Editing a minibinder against a FixH family protein

The target is a FixH family protein from Devosia sp.

Target sequence: MNLVKFWPLPVAAIVVAAGGYAFASMQAPADLDYSLSHASDHGLYAVSIAPAVDPVPVGQLHAWTVAVTTPDGAPVDATVAFDGGMPQHGHGLPTVPKVMGKDAEGRAIIGGVRFNMPGWWELKVHVDGAAGDDTATFNIAL

Starting minibinder: QNQGRKISREELELILFFERIANEFGISDERFMRYLARLAEAKDPAEMFEIILERIAEILRRQ

Computed backbone of the complex, before any changes:
């Protein structure tokens, strides 16, 4: 039976393919939009986010701000939630970031953000206001 | 929670300070978030400061 004679070649190919897949999955897609200010997914709001520290740390608790307006830039009374994750790793943030209130400019202050590893993170702002529910999605590379 | 609550500059600086303390002493995410929730419910800077002092004292007793 010569089937066993060829077994090392299929196993080696599987190992190389698995290693190549793991390496490629760590790289962010090439055409991501890294802007931190744009329309929400259904166009109901204009959303901007900013870290409260520079540079954005890996492994450290820190804060973000969230500004929400109508698409035309007018003030809006809305509630927000902030979350995120790593699409290539299939996990979220290690914390559940909390809205602490609003600053003098009306931006929501988001406490307890921590990115527990470097790489591509997808950040999501969920907005609930008079125009309805929407989500704005942002990308960062750390 | 009332997300419309205005956070004074002093209150913001206390929140940021508490994050720095948690980072410096390696406080677990679960424990940190419990105290952050208490800070979100604080009515003024004095109450926030009392909560932060309580945490610092707890951290020091566990050393």
């Amino acid at each position: 039976m010569n089937l066993v004679k060829f077994w090392p070649l299929p196993v080696a190919a599987i190992v190389v393919a698995a290693g190549g897949y793991a390496f490629a999955s760590m790289q962010a897609p090439a055409d991501l939009d890294y802007s931190l200010s744009h329309a929400s997914d259904h166009g109901l709001y204009a959303v901007s986010i900013a870290p409260a520290v520079d540079p954005v740390p890996v492994g450290q608790l820190h804060a973000w701000t969230v500004a929400v307006t109508t698409p035309d830039g007018a003030p809006v009374d809305a509630t927000v939630a902030f979350d995120g994750g790593m699409p290539q790793h299939g996990h979220g943030l290690p914390t559940v970031p909390k809205v602490m209130g609003k600053d003098a400019e009306g931006r929501a202050i988001i406490g307890g953000v921590r990115f527990n590893m470097p790489g591509w993170w997808e950040l999501k702002v969920h907005v609930d206001g008079a125009a309805g529910d929407d989500t704005a999605t942002f990308n960062i590379a750390l | 929670q009332n997300q419309g609550r205005k956070i004074s500059r002093e209150e913001l600086e206390l929140i940021l300070f508490f994050e720095r303390i948690a980072n410096e002493f390696g406080i677990s995410d679960e424990r940190f978030m419990r105290y952050l929730a208490r800070l979100a419910e604080a009515k003024d800077p004095a109450e926030m400061f009392e909560i932060i002092l309580e945490r610092i004292a707890e951290i020091l007793r566990r050393q």

All structures and binding changes here are computed predictions, not experimental observations.

The first round makes Q3R/K6E in the binder. Q3 lies against target T79 and V99 and hydrogen-bonds to the backbone of V80, while K6 grazes target K102. Would the variant be preferred over the starting sequence? No, it is predicted to bind far worse, and no reliable pose emerges. Arginine may fit the glutamine's site poorly, though K6E could also be responsible.

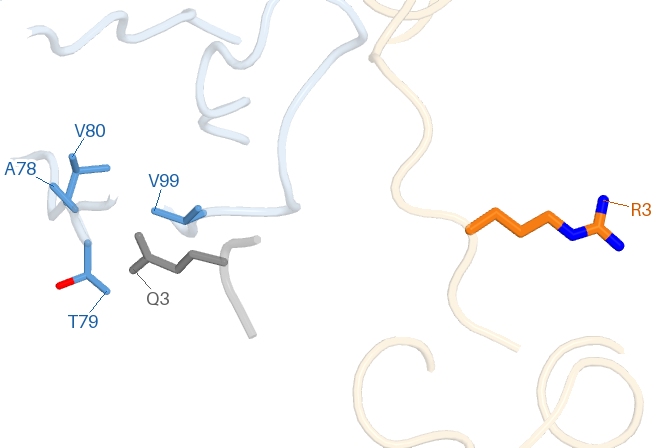
Q3R overlaid on the parent pose near target T79, V80 and V99, with the old side chain gray, the new one orange and target residues blue. Each close-up shows one of several predicted models, with close polar atoms joined by dashes; only those that persist from model to model count as bonds in the text.

Next comes Q1Y/D29H/L36V. Q1 brushes target K98, D29 touches target T95 and forms a salt bridge with R114, and L36 rests on target M100 and G111. True or false: these edits weaken binding. True, predicted binding is much weaker, with no dependable pose. Histidine gives up the negative charge that paired with R114, which is one plausible cause.

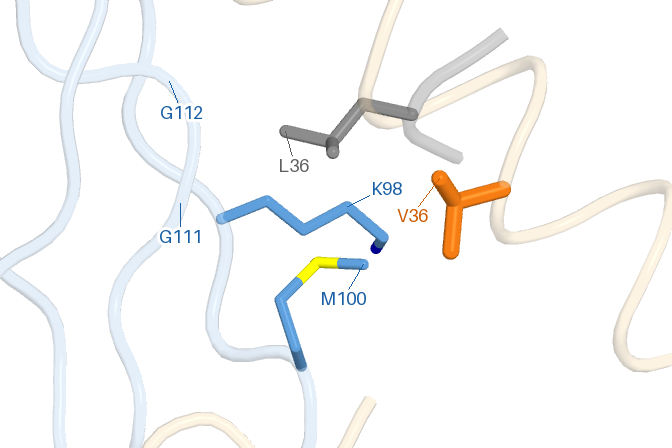
L36V overlaid on the parent pose near target M100 and G111.

Q3L/N23I replaces the glutamine bonded to target V80 and an asparagine that hydrogen-bonds to target Q60 and the backbone of L61. Do we lose affinity? Yes, predicted affinity falls sharply, and the binder cannot be placed with confidence. Neither hydrocarbon side chain can make an amide's hydrogen bonds, which may explain the loss.

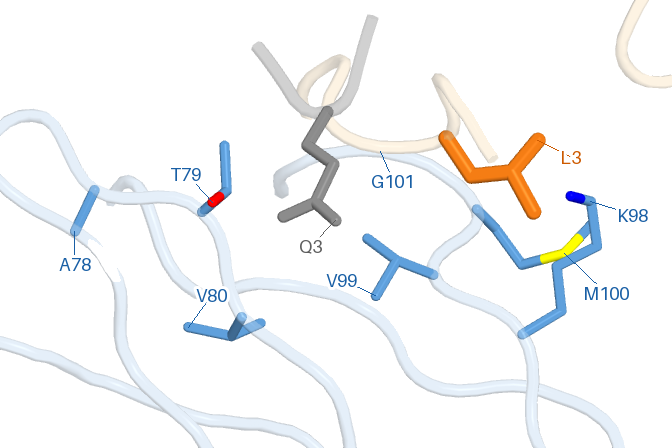
Q3L overlaid on the parent pose near target T79, V80 and V99.

E19Q/L36N alters both interface helices. E19, in the first, touches target L61 and H62 and bonds to the backbone of A63 and G112. L36, in the second, sits on target M100 and G111. Would this variant be preferred? Yes, it is predicted to bind better and becomes the parent sequence. Q19 keeps its contacts except the A63 bond, while N36 stays on M100 and gains a hydrogen bond to the G111 backbone. Glycine leaves backbone accessible, so a small amide may suit this spot, although neither edit is tested alone.

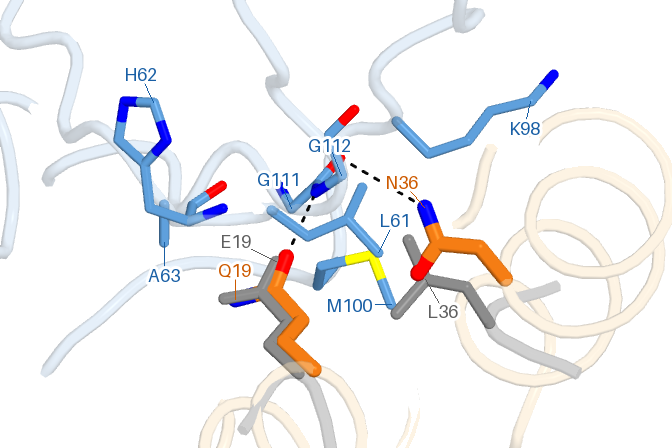
E19Q and L36N with target L61, H62, A63, M100, G111 and G112.

Q3N/M33H/N36E shortens the glutamine at target V80, replaces a methionine lying on target T95 and V96, and changes the asparagine bonded to target G111. True or false: binding weakens. True, by a wide predicted margin. N3 loses the V80 bond, H33 keeps only V96, and E36 reaches target K98 and the G112 backbone. Binder D29 also leaves target P94 and T95. Asparagine may be too short at position 3, but the loosening around T95 could matter too.

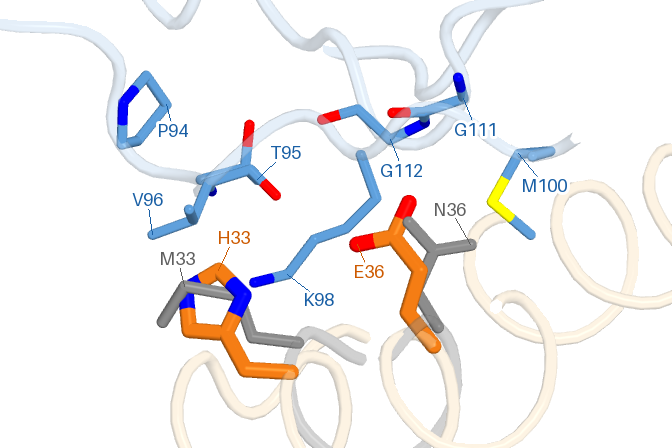
N36E and M33H with target T95, V96, K98, M100, G111 and G112.

With Q3I/D29I, isoleucines replace the partners of the target's V80 backbone and R114 side chain. Do we lose affinity? Yes, the computed loss is large and no convincing pose remains. Isoleucine offers neither a side-chain hydrogen bond nor a charge, so probably cannot fill these roles.

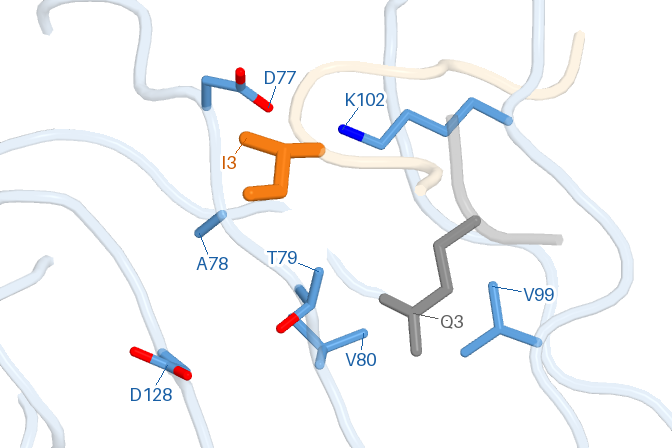
Q3I overlaid on the parent pose near target T79, V80 and V99.

In N2F/I7H/N36S, the old N2 skims target G101, I7 pairs backbone to backbone with target K102 and touches I109, and N36 meets target M100 and G111. Would the variant be preferred? No, the parent sequence is predicted to bind far better, and the variant's placement is uncertain. Histidine may suit the nonpolar I109 poorly, and serine has less reach than asparagine, but these effects cannot be separated.

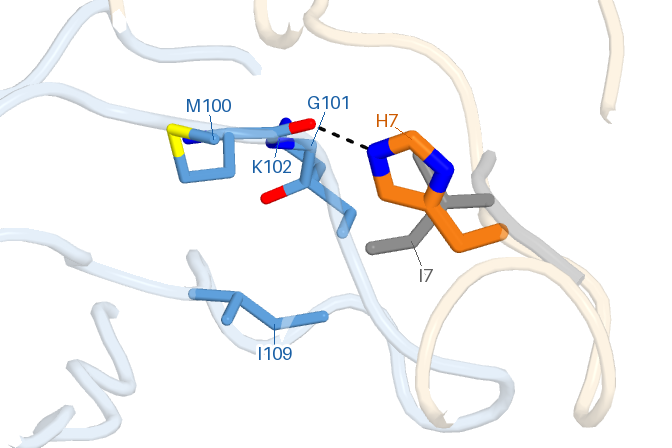
I7H with target M100, G101, K102 and I109.

Now take Q1L/D29M/L39A. Q1 has no lasting target contact, D29 pairs with target R114, and L39 leans on target M100. True or false: this makes a weaker binder. True, a much weaker one in the prediction. L1 finds target V68, A78 and A108 and makes backbone bonds to V76 and K102. However, M29 touches R114 without a salt bridge, and A39 hardly reaches M100. The new contacts at the tip apparently cannot offset those losses.

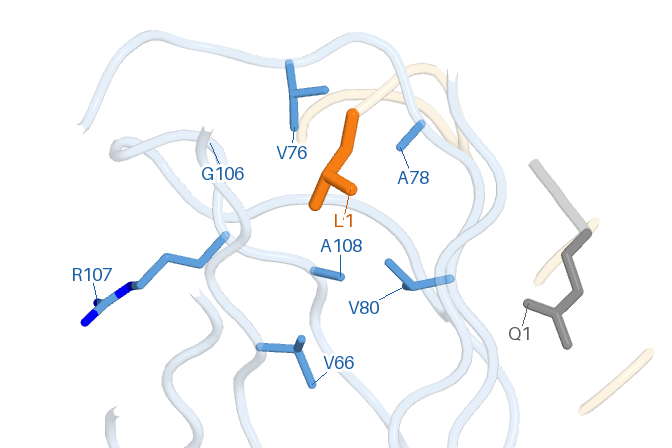
Q1L near target V76, A78 and A108, with the old binder overlaid on the new pose.

L12F/P45A/R55A changes a leucine that only brushes target I109, plus two third-helix residues with no steady target contact. Do we lose affinity? No, we are predicted to gain it, and this becomes the parent sequence. F12 now rests on I109, while both alanines stay clear of the target. The larger ring may fill a nonpolar gap, and the helix-friendly alanines may help the fold. Binder N36 loses its bond to target G111, so that bond seems dispensable.

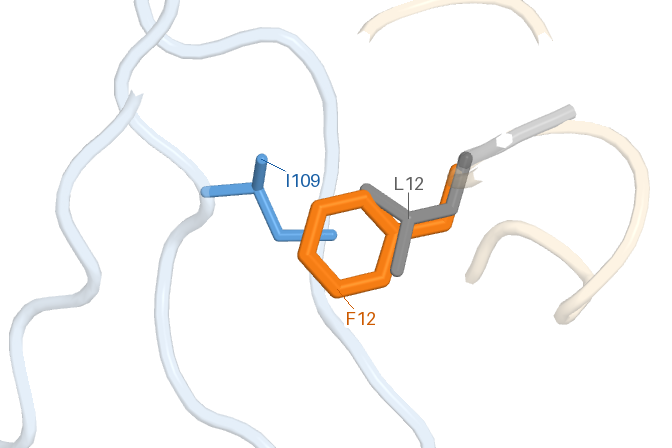
L12F with target I109.

Q1N/A40W changes Q1, now touching target T79, and the small A40 on target M100. Would the variant be preferred? No, the parent sequence is predicted to bind better. N1 loses steady contact, while W40 lies on target K98 and M100 and bonds to the V99 backbone. These added contacts do not explain the decline, which could reflect crowding or the lost T79 contact.

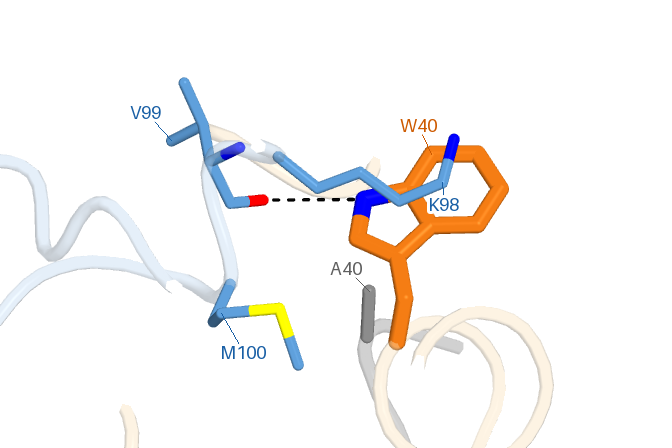
A40W with target K98, V99 and M100.

Q3E/D29Q/A40E adds negative charge at the residues facing target V80 and M100, and removes it from the partner of target R114. True or false: binding weakens. True, the predicted drop is steep, with no trustworthy pose. Glutamate resembles glutamine in shape but cannot donate a hydrogen bond, and Q29 cannot form a salt bridge. Either could matter, as could charge beside M100.

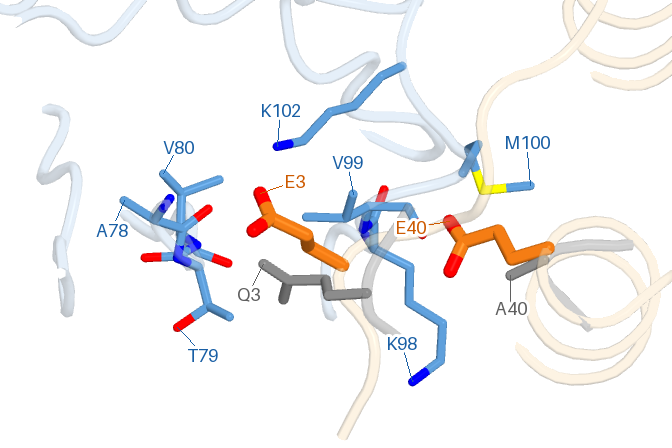
Q3E and A40E overlaid on the parent pose near target T79, V80, K98, V99 and M100.

K6M/D29F replaces a lysine that grazes target K102, D103 and A104, along with the aspartate at target T95 and R114. Do we lose affinity? Yes, the modelled loss is large, and the binder finds no clear position. Since K6 contributes little contact, the missing salt bridge is the likelier cause.

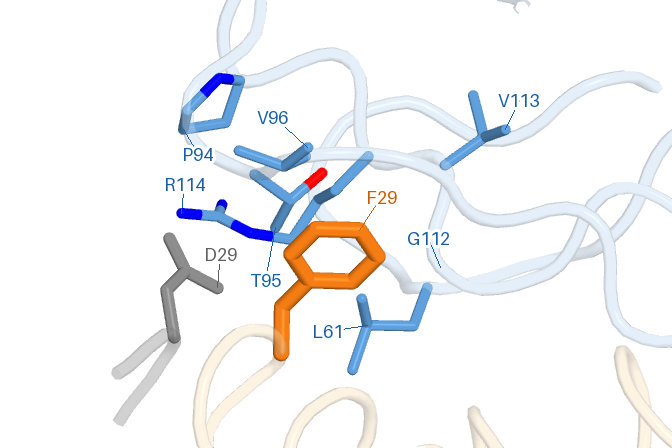
D29F overlaid on the parent pose near target T95 and R114.

Q19E/A37S restores glutamate where Q19 touches target L61 and H62 and bonds to G112, and changes an alanine just within reach of target K98. Would the variant be preferred? No, neither is predicted to bind appreciably better, so the parent sequence stays. E19 keeps those contacts and regains the A63 backbone bond, while S37 remains marginal. Position 19 seems to accept either acid or amide.

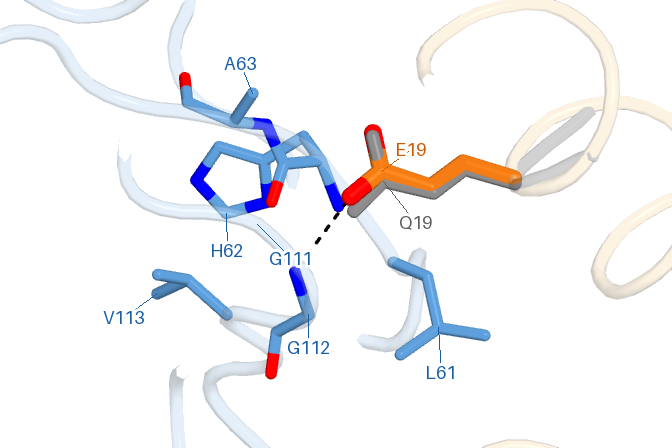
Q19E with target L61, H62, A63 and G112.

F17L/Q19E/A37S repeats those edits beside target G112 and K98 and also changes F17, which has no steady target contact. True or false: binding weakens. False, predicted binding barely shifts, and the parent sequence is retained. E19 again bonds to A63 and G112. L17 stays off the target, probably explaining its lack of effect.

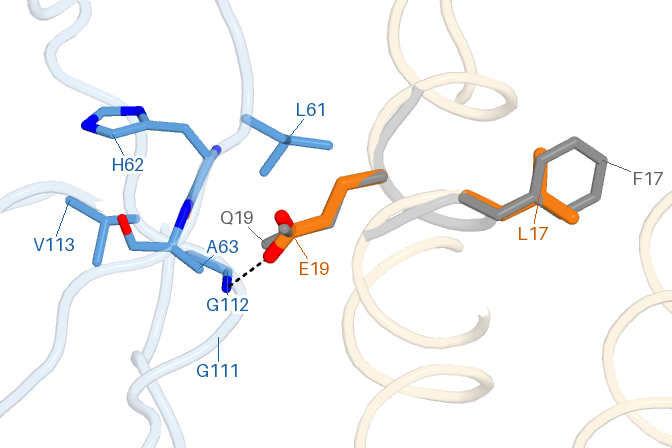
Q19E and F17L with target L61, H62, A63 and G112.

F17L/Q19E/E24K combines the change at the glutamine bonded to target G112 with edits at two first-helix positions that lack regular target contact. Do we lose affinity? No, computed affinity holds about level, and the parent sequence stands. E19 keeps the G112 bond without the one to A63. K24 stays clear of the target, which may be why its reversed charge is tolerated.

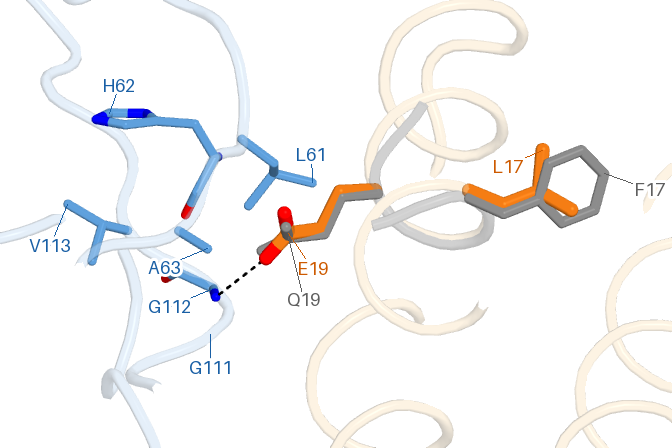
Q19E and F17L near target L61, H62 and G112.

Q19E/G26D/F49K again changes the partner of target G112, along with a loop glycine and a third-helix phenylalanine, both off the interface. Would the variant be preferred? No, the two are predicted to bind about equally, and the parent sequence remains. E19 holds L61, H62 and G112, and neither other residue engages the target. Glutamate's repeated tolerance hints that L36N mattered more than E19Q earlier, without proving it.

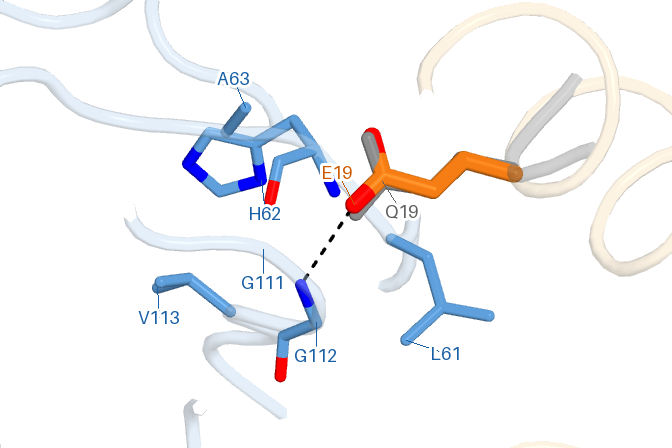
Q19E with target L61, H62 and G112.

Q3G/N23W/A40V changes the glutamine bonded to target V80, the asparagine bonded to target L61, and the alanine on target M100. True or false: binding weakens. True, it is predicted to weaken greatly, and the pose shifts. G3 loses the V80 bond, W23 lies on target V53, P57 and Q60, and V40 stays on M100. Binder I7 leaves target I109, and binder Q19 leaves target L61 and H62. Losing both amides may let the binder slide.

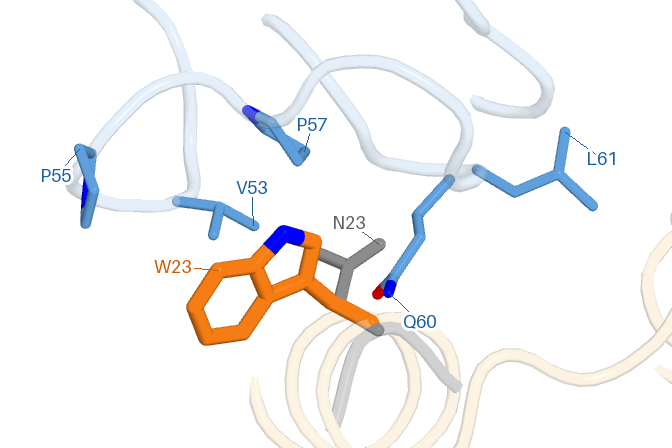
N23W near target V53, P57, Q60 and L61, with the old binder overlaid on the new pose.

In R5Q/L16E/A40D, the old R5 pairs through its backbone with target K102, L16 brushes target A63, and A40 rests on target M100. Do we lose affinity? Yes, predicted affinity drops a long way. Q5 preserves the backbone pairing, E16 has no steady contact, and D40 touches target K98 and M100, while binder N36 leaves M100. Charge beside this methionine may be costly, though the other edits could contribute.

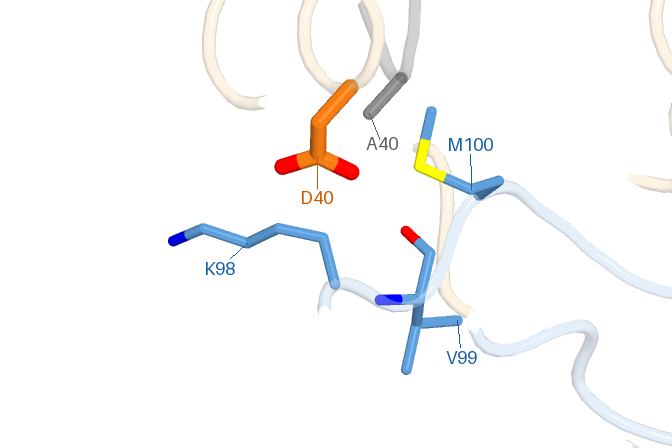
A40D with target K98, V99 and M100.

The best design overall carries L12F/E19Q/L36N/P45A/R55A. It is predicted to bind far better than the start, with a confidently modelled interface.

Final sequence: QNQGRKISREEFELILFFQRIANEFGISDERFMRYNARLAEAKDAAEMFEIILEAIAEILRRQ

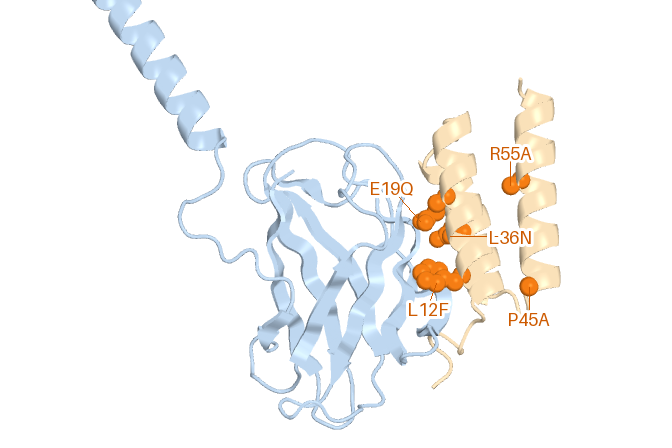
The final complex, with the target pale blue, the binder pale orange and side chains that differ from the start as orange spheres.

The predictions favor keeping the binder's polar anchors: Q3 at the target's V80 backbone, N23 at Q60 and L61, and the acidic D29 at R114. Every variant replacing one of these fares far worse, although always alongside other edits. Binder position 19 accepts glutamine or glutamate at the target's G112 backbone, and binder residues 5 and 7 pair with target K102 through their main chain.

Around these anchors, the predictions favor nonpolar binder side chains: I7 and F12 on target I109, I15 on M100, F32 on L61 and G112, and M33 on T95 and V96. Beside target M100, they favor compact, uncharged residues, namely asparagine at binder position 36 and alanine at 40. They argue against bulk or negative charge at position 40, and against trading a polar anchor for extra hydrophobic contact.